The target is human BTB/POZ domain-containing protein 19 (BTBD19).

Target sequence: MEPLGLVVHGKAEPFSAALRSLVNNPRYSDVCFVVGQERQEVFAHRCLLACRCNFFQRLLGTEPGPGVPSPVVLSTVPTEAFLAVLEFLYTNSVKLYRHSVLEVLTAAVEYGLEELRELCLQFVVKVLDVDLVCEALQVAVTFGLGQLQERCVAFIEAHSQEALRTRGFLELSAAALLPLLRSDKLCVDEAELVRAARSWARVGAAVLERPVAEVAAPVVKELRLALLAPAELSALEEQNRQEPLIPVEQIVEAWKCHALRRGDEARGAPCRRRRGTLPREHHRFLDLSFK

Starting nanobody, numbered sequentially along the chain: EVQLVESGGGLVQAGGSLRLFCAASGFTVSDDDMAWLRQAPGKRREWVAFIYFGGSTEYVDSVKDRFTISRDNAKNTVSLQMNSLKPEDTAIYFCAKRGWDWPSGNRVYDHWGQGTQVTVSS

Predicted starting complex, target first:
């Protein structure tokens, strides 16, 4: 008979439930957070946070100071997302919801919680839809989440008409908008894409109190004006005179393509069709230039 | 100015139904995400039901299949149909608008009303 010990396991559910009962529970708590814009008080337990998370180990230190310590302010994380992080740290599990998963993901990235980050990414991809995709793209660009960025771009390419009409589209940074405008796979015509870019720039102009043209400057070169028919380009010139969006030089280059009956061979991509480009007679000359 | 006014609360027996209404002004309810939250005695304000600007919905597990959030764009209102009510549903119910806070780059409940009391007796 070998004198070996045996590892035995208790039931996981009662163990998890006991720890979950401590989430935001002042009983035995030794730290208080003031969380989010609403400045909600959240009670927590240093030992659980520090042993599970290097960010909290560094933030909280090893010992509370003498007396009543000041609350730790976390103004950028919503309370719901912070509580989800705590539940994960306490119990190694958390229920994710569509409306809050991007905030939980953001917190997981900022707190260095790699497993929670990956779990949130899997959930975002699973529940991705037209209402979520632009916000998810913005988060992916902000944190350099390349796989999520690719999935968001692919989703928008497949649902371009709907996605470009969302409030989330209007809220994109220029950096997040650029991958979309560079895509040959967008299922939207260039005339509509120009209108979408103007709407985007108007929202940014109102918020930043800057001219529309200044807001649009980082992205407008990705608009493929050579794809527009002469009547459409003329209408764009009139709109641009009333509300400048696109530099005159870019419009002039598009007119040169019509006048010379050739694409812009020197610059490449600005004359390439997208998946959603509606046909126009002059496109036959552009196609010859790029084959 | 954005304003949200809740109505329709009251006292109801367990198993009963109640419909809450939220009248919005200063914005169009279909342009923003809208939610119902509740605050039970001694508890923090917690979300209950969510409707995205595109119309899709999400519910906390405890009310799934019992509550239905909907909106009426013509009346600019959001409603919460509450069926099979339980004593634990007793709370002050708040209608809220969730928007993008441009300076901070965060999503926040930037407006809500004063709430309407729902009391479920056993």
């Amino acid at each position: 008979m070998e004198p070996l010990g045996l590892v035995v396991h208790g039931k996981a559910e009662p163990f998890s439930a006991a720890l979950r009962s401590l989430v935001n529970n002042p009983r035995y708590s030794d730290v208080c957070f003031v969380v989010g814009q609403e400045r909600q008080e959240v009670f927590a337990h240093r030992c659980l946070l520090a042993c599970r998370c290097n960010f909290f180990q560094r933030l909280l230190g090893t010992e509370p100071g003498p007396g009543v310590p000041s609350p730790v302010v976390l103004s950028t994380v919503p309370t719901e997302a912070f509580l989800a992080v705590l539940e994960f740290l306490y119990t190694n599990s958390v229920k994710l919801y569509r409306h809050s998963v991007l905030e939980v993901l953001t917190a997981a990235v900022e707190y260095g919680l790699e497993e929670l980050r990956e779990l949130c990414l899997q959930f975002v991809v699973k529940v991705l839809d037209v209402d979520l995709v632009c916000e998810a793209l913005q988060v992916a660009v902000t944190f350099g989440l390349g796989q999520l960025q690719e999935r968001c771009v692919a989703f928008i390419e497949a649902h371009s008409q709907e996605a470009l009409r969302t409030r989330g589209f209007l809220e994109l940074s220029a950096a997040a908008l650029l991958p979309l405008l560079r895509s040959d796979k967008l299922c939207v015509d260039e005339a509509e894409l120009v209108r979408a870019a103007r709407s985007w720039a108007r929202v940014g102009a109102a918020v930043l109190e800057r001219p529309v043209a200044e807001v649009a400057a980082p992205v407008v070169k990705e608009l493929r004006l050579a794809l527009l028919a002469p009547a459409e380009l003329s209408a764009l010139e009139e709109q641009n005179r009333q509300e400048p969006l696109i530099p005159v030089e870019q419009i002039v280059e598009a007119w040169k393509c019509h006048a010379l009956r050739r694409g812009d061979e020197a610059r490449g991509a600005p004359c390439r069709r997208r998946r959603g480009t509606l046909p126009r007679e002059h496109h036959r000359f552009l196609d010859l230039s790029f084959k | 100015e954005v304003q949200l006014v809740e109505s329709g609360g009251g006292l109801v027996q367990a198993g009963g139904s109640l419909r809450l209404f939220c009248a919005a002004s200063g914005f169009t309810v279909s342009d923003d995400d809208m939610a119902w939250l509740r605050q039970a005695p001694g508890k923090r304000r917690e979300w209950v039901a969510f409707i995205y600007f595109g119309g899709s919905t999400e519910y906390v597990d405890s009310v799934k299949d019992r509550f239905t959030i909907s909106r009426d764009n013509a009346k600019n209102t959001v409603s919460l149909q509450m069926n099979s009510l339980k004593p634990e549903d007793t709370a002050i119910y708040f209608c809220a608008k969730r928007g993008w806070d441009w300076p901070s780059g965060n999503r926040v409940y930037d407006h809500w009303g004063q709430g309407t009391q729902v009391t479920v007796s056993s």

All structures and binding outcomes described here are computed predictions, not measurements.

## W100H

Trp100, in the binder's CDR3, rests against the target's Glu171. What happens with histidine in its place?

The mutant is predicted to bind worse than the starting design, which remains the template for the next substitution. His100 still touches Glu171 and adds a hydrogen bond to target Glu135, but the binder's CDR2 loses contacts with target Asp131 and Arg98. Those losses may outweigh the gains.

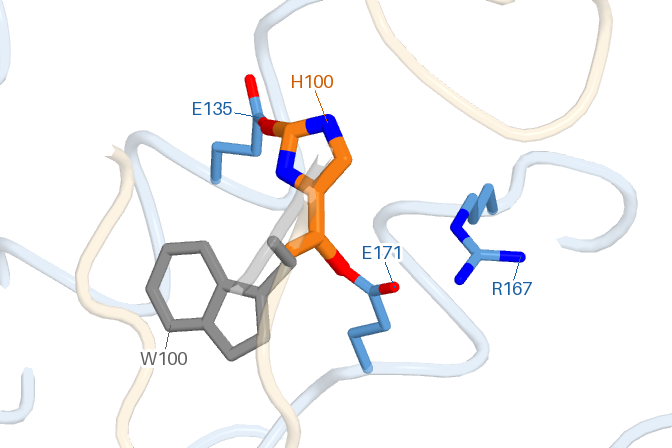
W100H with target Glu135, Arg167 and Glu171, showing the old side chain in gray, the new one in orange and target residues in blue. Each close-up shows one of several predicted models, with close polar atoms joined by dashes; the discussion ignores those that don't recur across predictions.

## Y109K

Tyr109 in CDR3 only grazes the target's His99. How does lysine fare here?

It scores far below the template, and the binder can no longer be placed on the target with confidence. So slight a contact does not explain the drop; the ring may instead help support the binder's own loop.

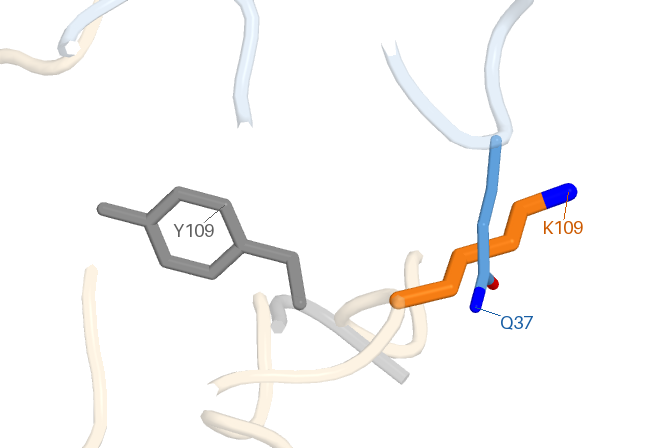
Y109K with target Gln37, the old binder overlaid on the new pose.

## Y59V

Tyr59 in CDR2 makes glancing contact with target Tyr97. Does a change to valine matter?

Predicted binding is about the same, and the template is kept. Val59 brushes Tyr97 just as lightly, which suggests that the interface asks little of this side chain.

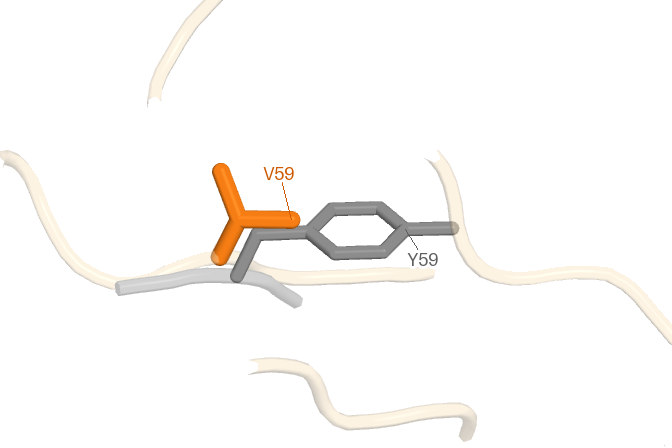
Y59V, with no target residue near enough to draw.

## W100Y

What if binder Trp100, lying against target Glu171, becomes tyrosine?

This mutant is predicted to bind better and becomes the template. Tyr100 keeps the contact with Glu171, while target Arg167 gains a salt bridge to binder Asp33 and a hydrogen bond to the backbone of binder Arg98. Both also appear with Y59V, to no benefit, so they are unlikely to be the whole reason. Tyrosine may simply fit better than the bulkier tryptophan or the smaller histidine.

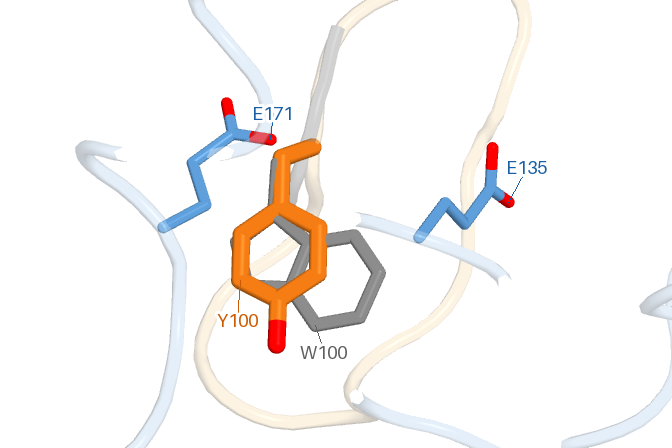
W100Y with target Glu135 and Glu171.

## Y100N

The binder's Tyr100 now leans on target Glu171. How does asparagine compare?

The mutant scores far below the template and has no reliable pose, so Tyr100 stays. Together with the histidine result, this suggests that the position needs a sizeable aromatic surface, which a short amide cannot offer.

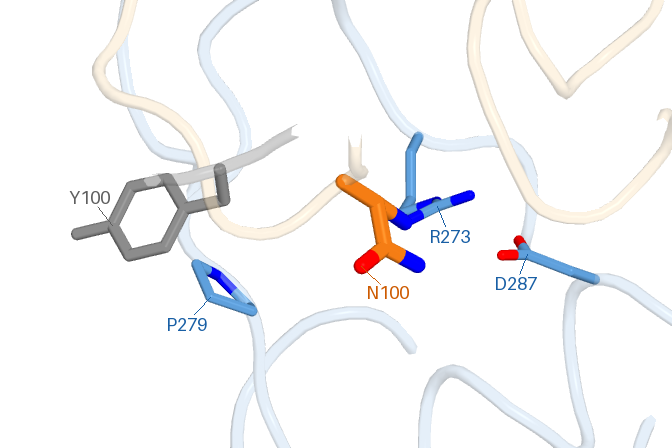
Y100N with target Arg273, Pro279 and Asp287, the old binder overlaid on the new pose.

## E58Q

Glu58 in CDR2 lies against target Tyr97 and Arg98, and hydrogen-bonds to the target's backbone at Arg98 and His99 and to the His99 side chain. What does glutamine do here?

Predicted binding is far worse, with no dependable placement, and Glu58 is retained. Glutamine is nearly the same size but gives up the charge and swaps an acceptor oxygen for a donor group. This cluster of hydrogen bonds probably depends on the full carboxylate.

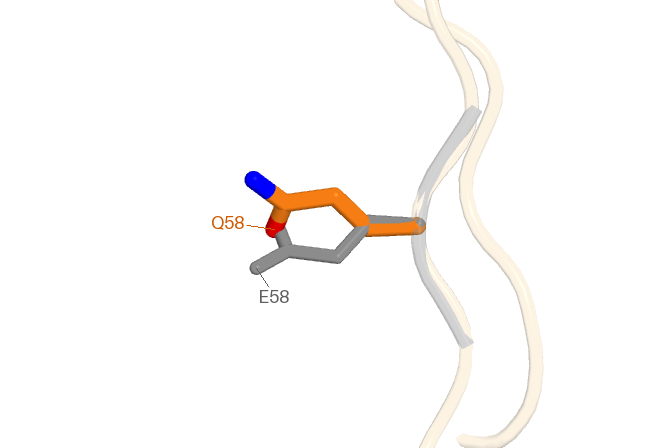
E58Q, the old binder overlaid on the new pose, with no target residue near enough to draw.

## R98H

The binder's own Arg98, in CDR3, hydrogen-bonds to the backbone of target His99 and, through its main chain, to target Arg167. What follows from substituting histidine?

The mutant falls far below the template, and its position on the target is uncertain. Histidine is shorter and mostly uncharged, so it likely cannot match arginine's reach to the target backbone.

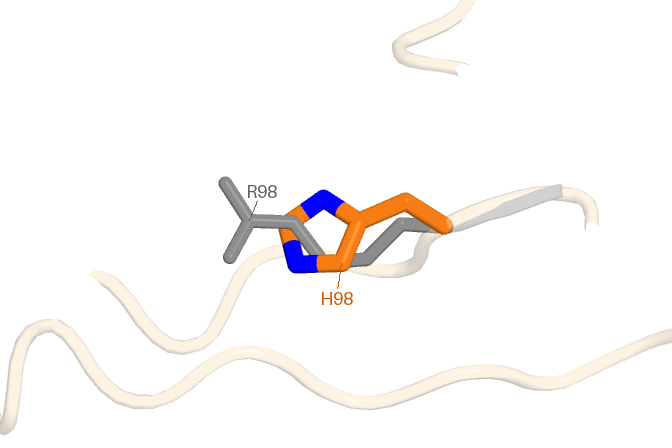
R98H, the old binder overlaid on the new pose, with no target residue in drawing range.

## T57W

Thr57 in CDR2 just brushes target Arg98. What is the effect of a much larger tryptophan?

It is predicted to bind far worse than the template, and no convincing complex emerges. The faint original contact does not account for this. The indole may crowd its binder neighbors Ser56 and Glu58, or the strand may need a beta-branched residue.

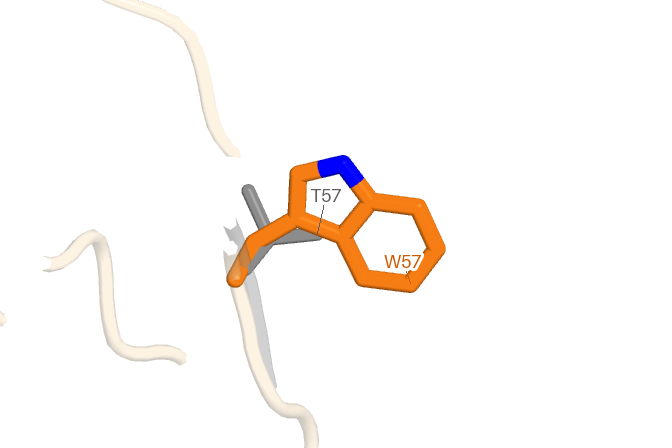
T57W, the old binder overlaid on the new pose, with no target residue close enough to show.

## Y52H

Tyr52 in CDR2 nestles against target Arg98, His99 and Asp131, hydrogen-bonding to the backbone of the first two and to that arginine's side chain. How does histidine's ring compare?

It scores far below the template and leaves the pose unresolved. The smaller ring probably cannot fill the same space or reach the same backbone groups, and Tyr52 stays.

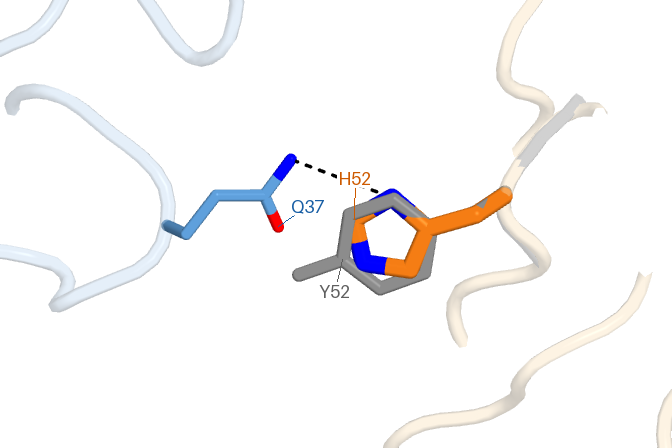
Y52H with target Gln37, the old binder overlaid on the new pose.

## D33Y

Asp33 in CDR1 forms a salt bridge with target Arg167. What comes of exchanging it for tyrosine?

The mutant is predicted to bind slightly better, and D33Y joins W100Y in the template. Tyr33 lies against target Glu135 and Arg167 and hydrogen-bonds to Glu135 and the backbone of target Asp131. CDR3 also picks up contacts with target Glu103. Broader packing and less negative charge near acidic target residues may just outweigh the lost salt bridge.

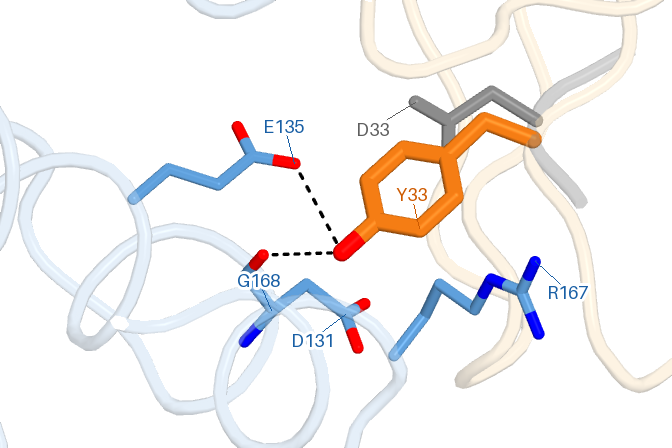
D33Y with target Asp131, Glu135, Arg167 and Gly168.

## S56D and D101N

Binder Ser56 hydrogen-bonds to target Asp131, and binder Asp101 to target Gln37. What if they become aspartate and asparagine, respectively?

The pair scores below the template and is dropped. Asp56 makes a salt bridge with target Arg98 but sits near the like charges of target Asp129 and Asp131. Asn101 loses the bond to Gln37 and only skims target Glu171. Repulsion, the lost bond or both could be responsible.

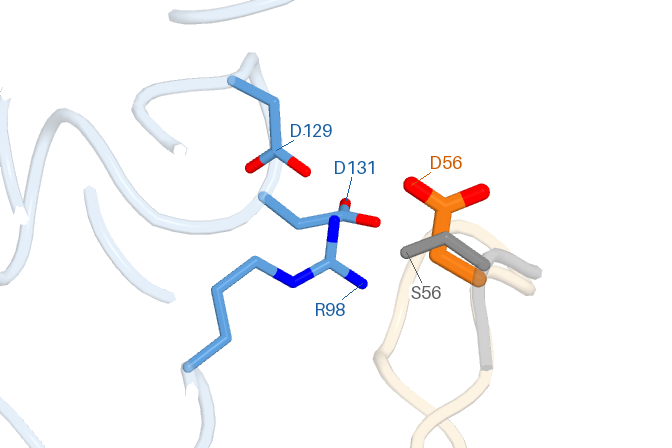
S56D with target Arg98, Asp129 and Asp131.

## G54R

Gly54 in CDR2 hydrogen-bonds through its backbone to target Asp131. Does an arginine side chain make a difference?

The mutant scores about level with the template, which keeps its glycine. Arg54 preserves the backbone bond, touches target Val130 and Asp131, and forms a salt bridge with target Glu162. These gains may be offset as binder Tyr33 loses hold of target Glu135, and binder Phe53 of target Thr166.

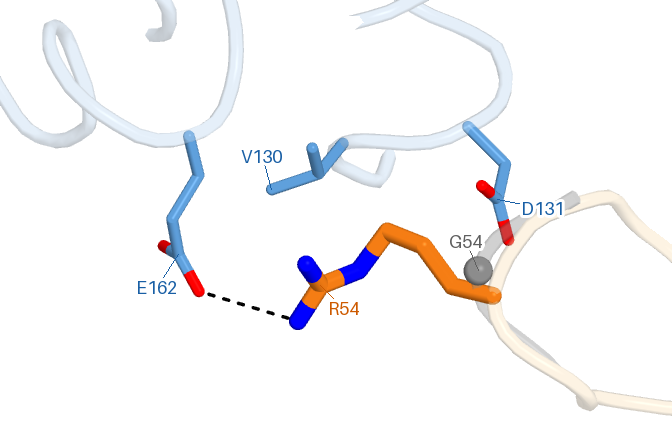
G54R with target Val130, Asp131 and Glu162.

## Y52W and N106V

Binder Tyr52 sits against target Arg98, His99 and Asp131 and bonds to the His99 backbone. Asn106 in CDR3 touches target Pro78 and Glu103 and bonds to the backbone of target Thr76. How do tryptophan at 52 and valine at 106 fare together?

Predicted binding hardly changes, and neither is carried forward. Both new residues keep the packing but lose those hydrogen bonds. At position 52, this hints that a large aromatic ring matters more than the hydroxyl.

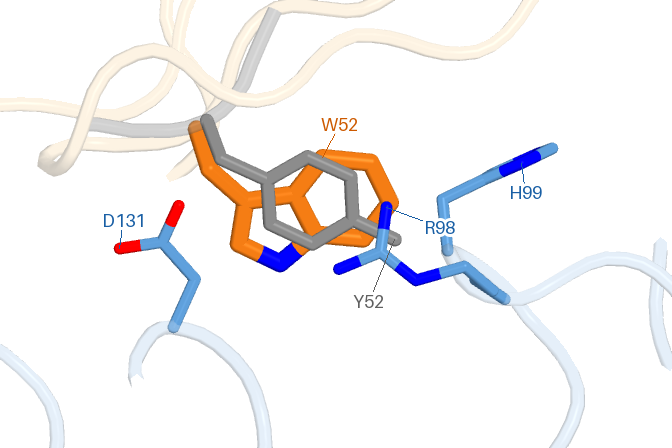
Y52W with target Arg98, His99 and Asp131.

## F53S and N106T

Phe53 in CDR2 rests on target Thr166, while binder Asn106 meets target Thr76, Pro78 and Glu103. What happens with serine at 53 and threonine at 106?

This mutant scores above the template and replaces it. Ser53 only grazes target Asp131, Thr166 and Arg167, and Thr106 is similarly light on Thr76 and Glu103. Elsewhere, new hydrogen bonds involving backbone atoms link binder Tyr33, Ser56 and Asp61 to target Gly168, Asp131 and Tyr97, respectively. The pair may let the surrounding interface settle more closely, though neither substitution can be credited alone.

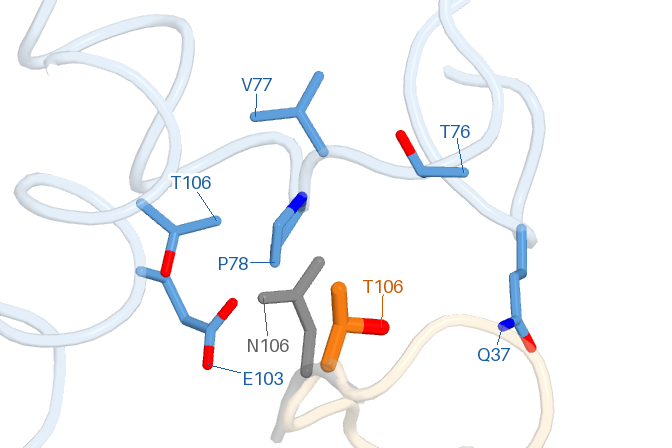
The binder's N106T with the target's Gln37, Thr76, Val77, Pro78, Glu103 and Thr106.

## Y52N and T106N

Binder Tyr52 now contacts target Arg98 and Asp131 and bonds to the target's backbone at Arg98 and His99, while binder Thr106 skims target Thr76 and Glu103. What if both become asparagine?

The mutant is predicted to bind far worse, with no trustworthy pose, and the template stands. Losing the ring at 52 is the likelier cause, since histidine also does poorly there and earlier templates tolerate Asn106, but this mutant does not separate the two effects.

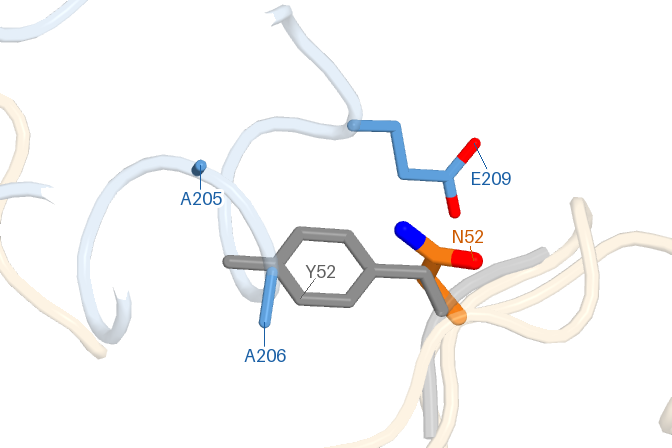
Y52N with target Ala205, Ala206 and Glu209, the old binder overlaid on the new pose.

## Which design ranks highest?

The design carrying D33Y, F53S, W100Y and N106T leads the series. It is predicted to bind far better than the starting nanobody, with a confidently modelled interface.

Its sequence: EVQLVESGGGLVQAGGSLRLFCAASGFTVSDDYMAWLRQAPGKRREWVAFIYSGGSTEYVDSVKDRFTISRDNAKNTVSLQMNSLKPEDTAIYFCAKRGYDWPSGTRVYDHWGQGTQVTVSS

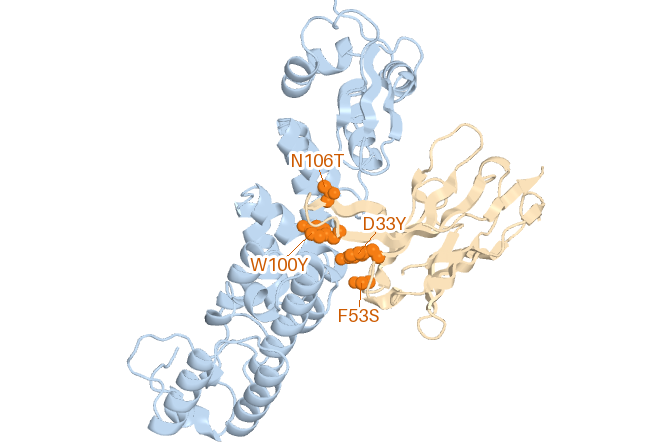
The whole final complex, with the target in pale blue, the binder in pale orange and side chains that differ from the start as orange spheres.

## What does BTBD19 want from a binder?

The predictions favor a close fit around target Tyr97, Arg98 and His99. On the binder, that means a carboxylate at 58, a large aromatic ring at 52 and arginine at 98, alongside packing from framework Trp47 and Phe50, which are not varied here.

Around target Glu135, Arg167 and Glu171, they favor tyrosine at binder position 100 and, slightly, at 33. Also unvaried, binder Trp102 covers target Val203 and Val207, and binder Arg107 pairs with target Glu103 and Glu135. Serine at 53 and threonine at 106 are favored as a pair, as is keeping binder Ser56 and Asp101 bonded to target Asp131 and Gln37.

The predictions disfavor smaller polar residues at binder positions 52 and 100, glutamine at 58 and histidine at 98. They also disfavor tryptophan at 57 and lysine at 109, a reminder that a residue with little target contact is not necessarily free to change.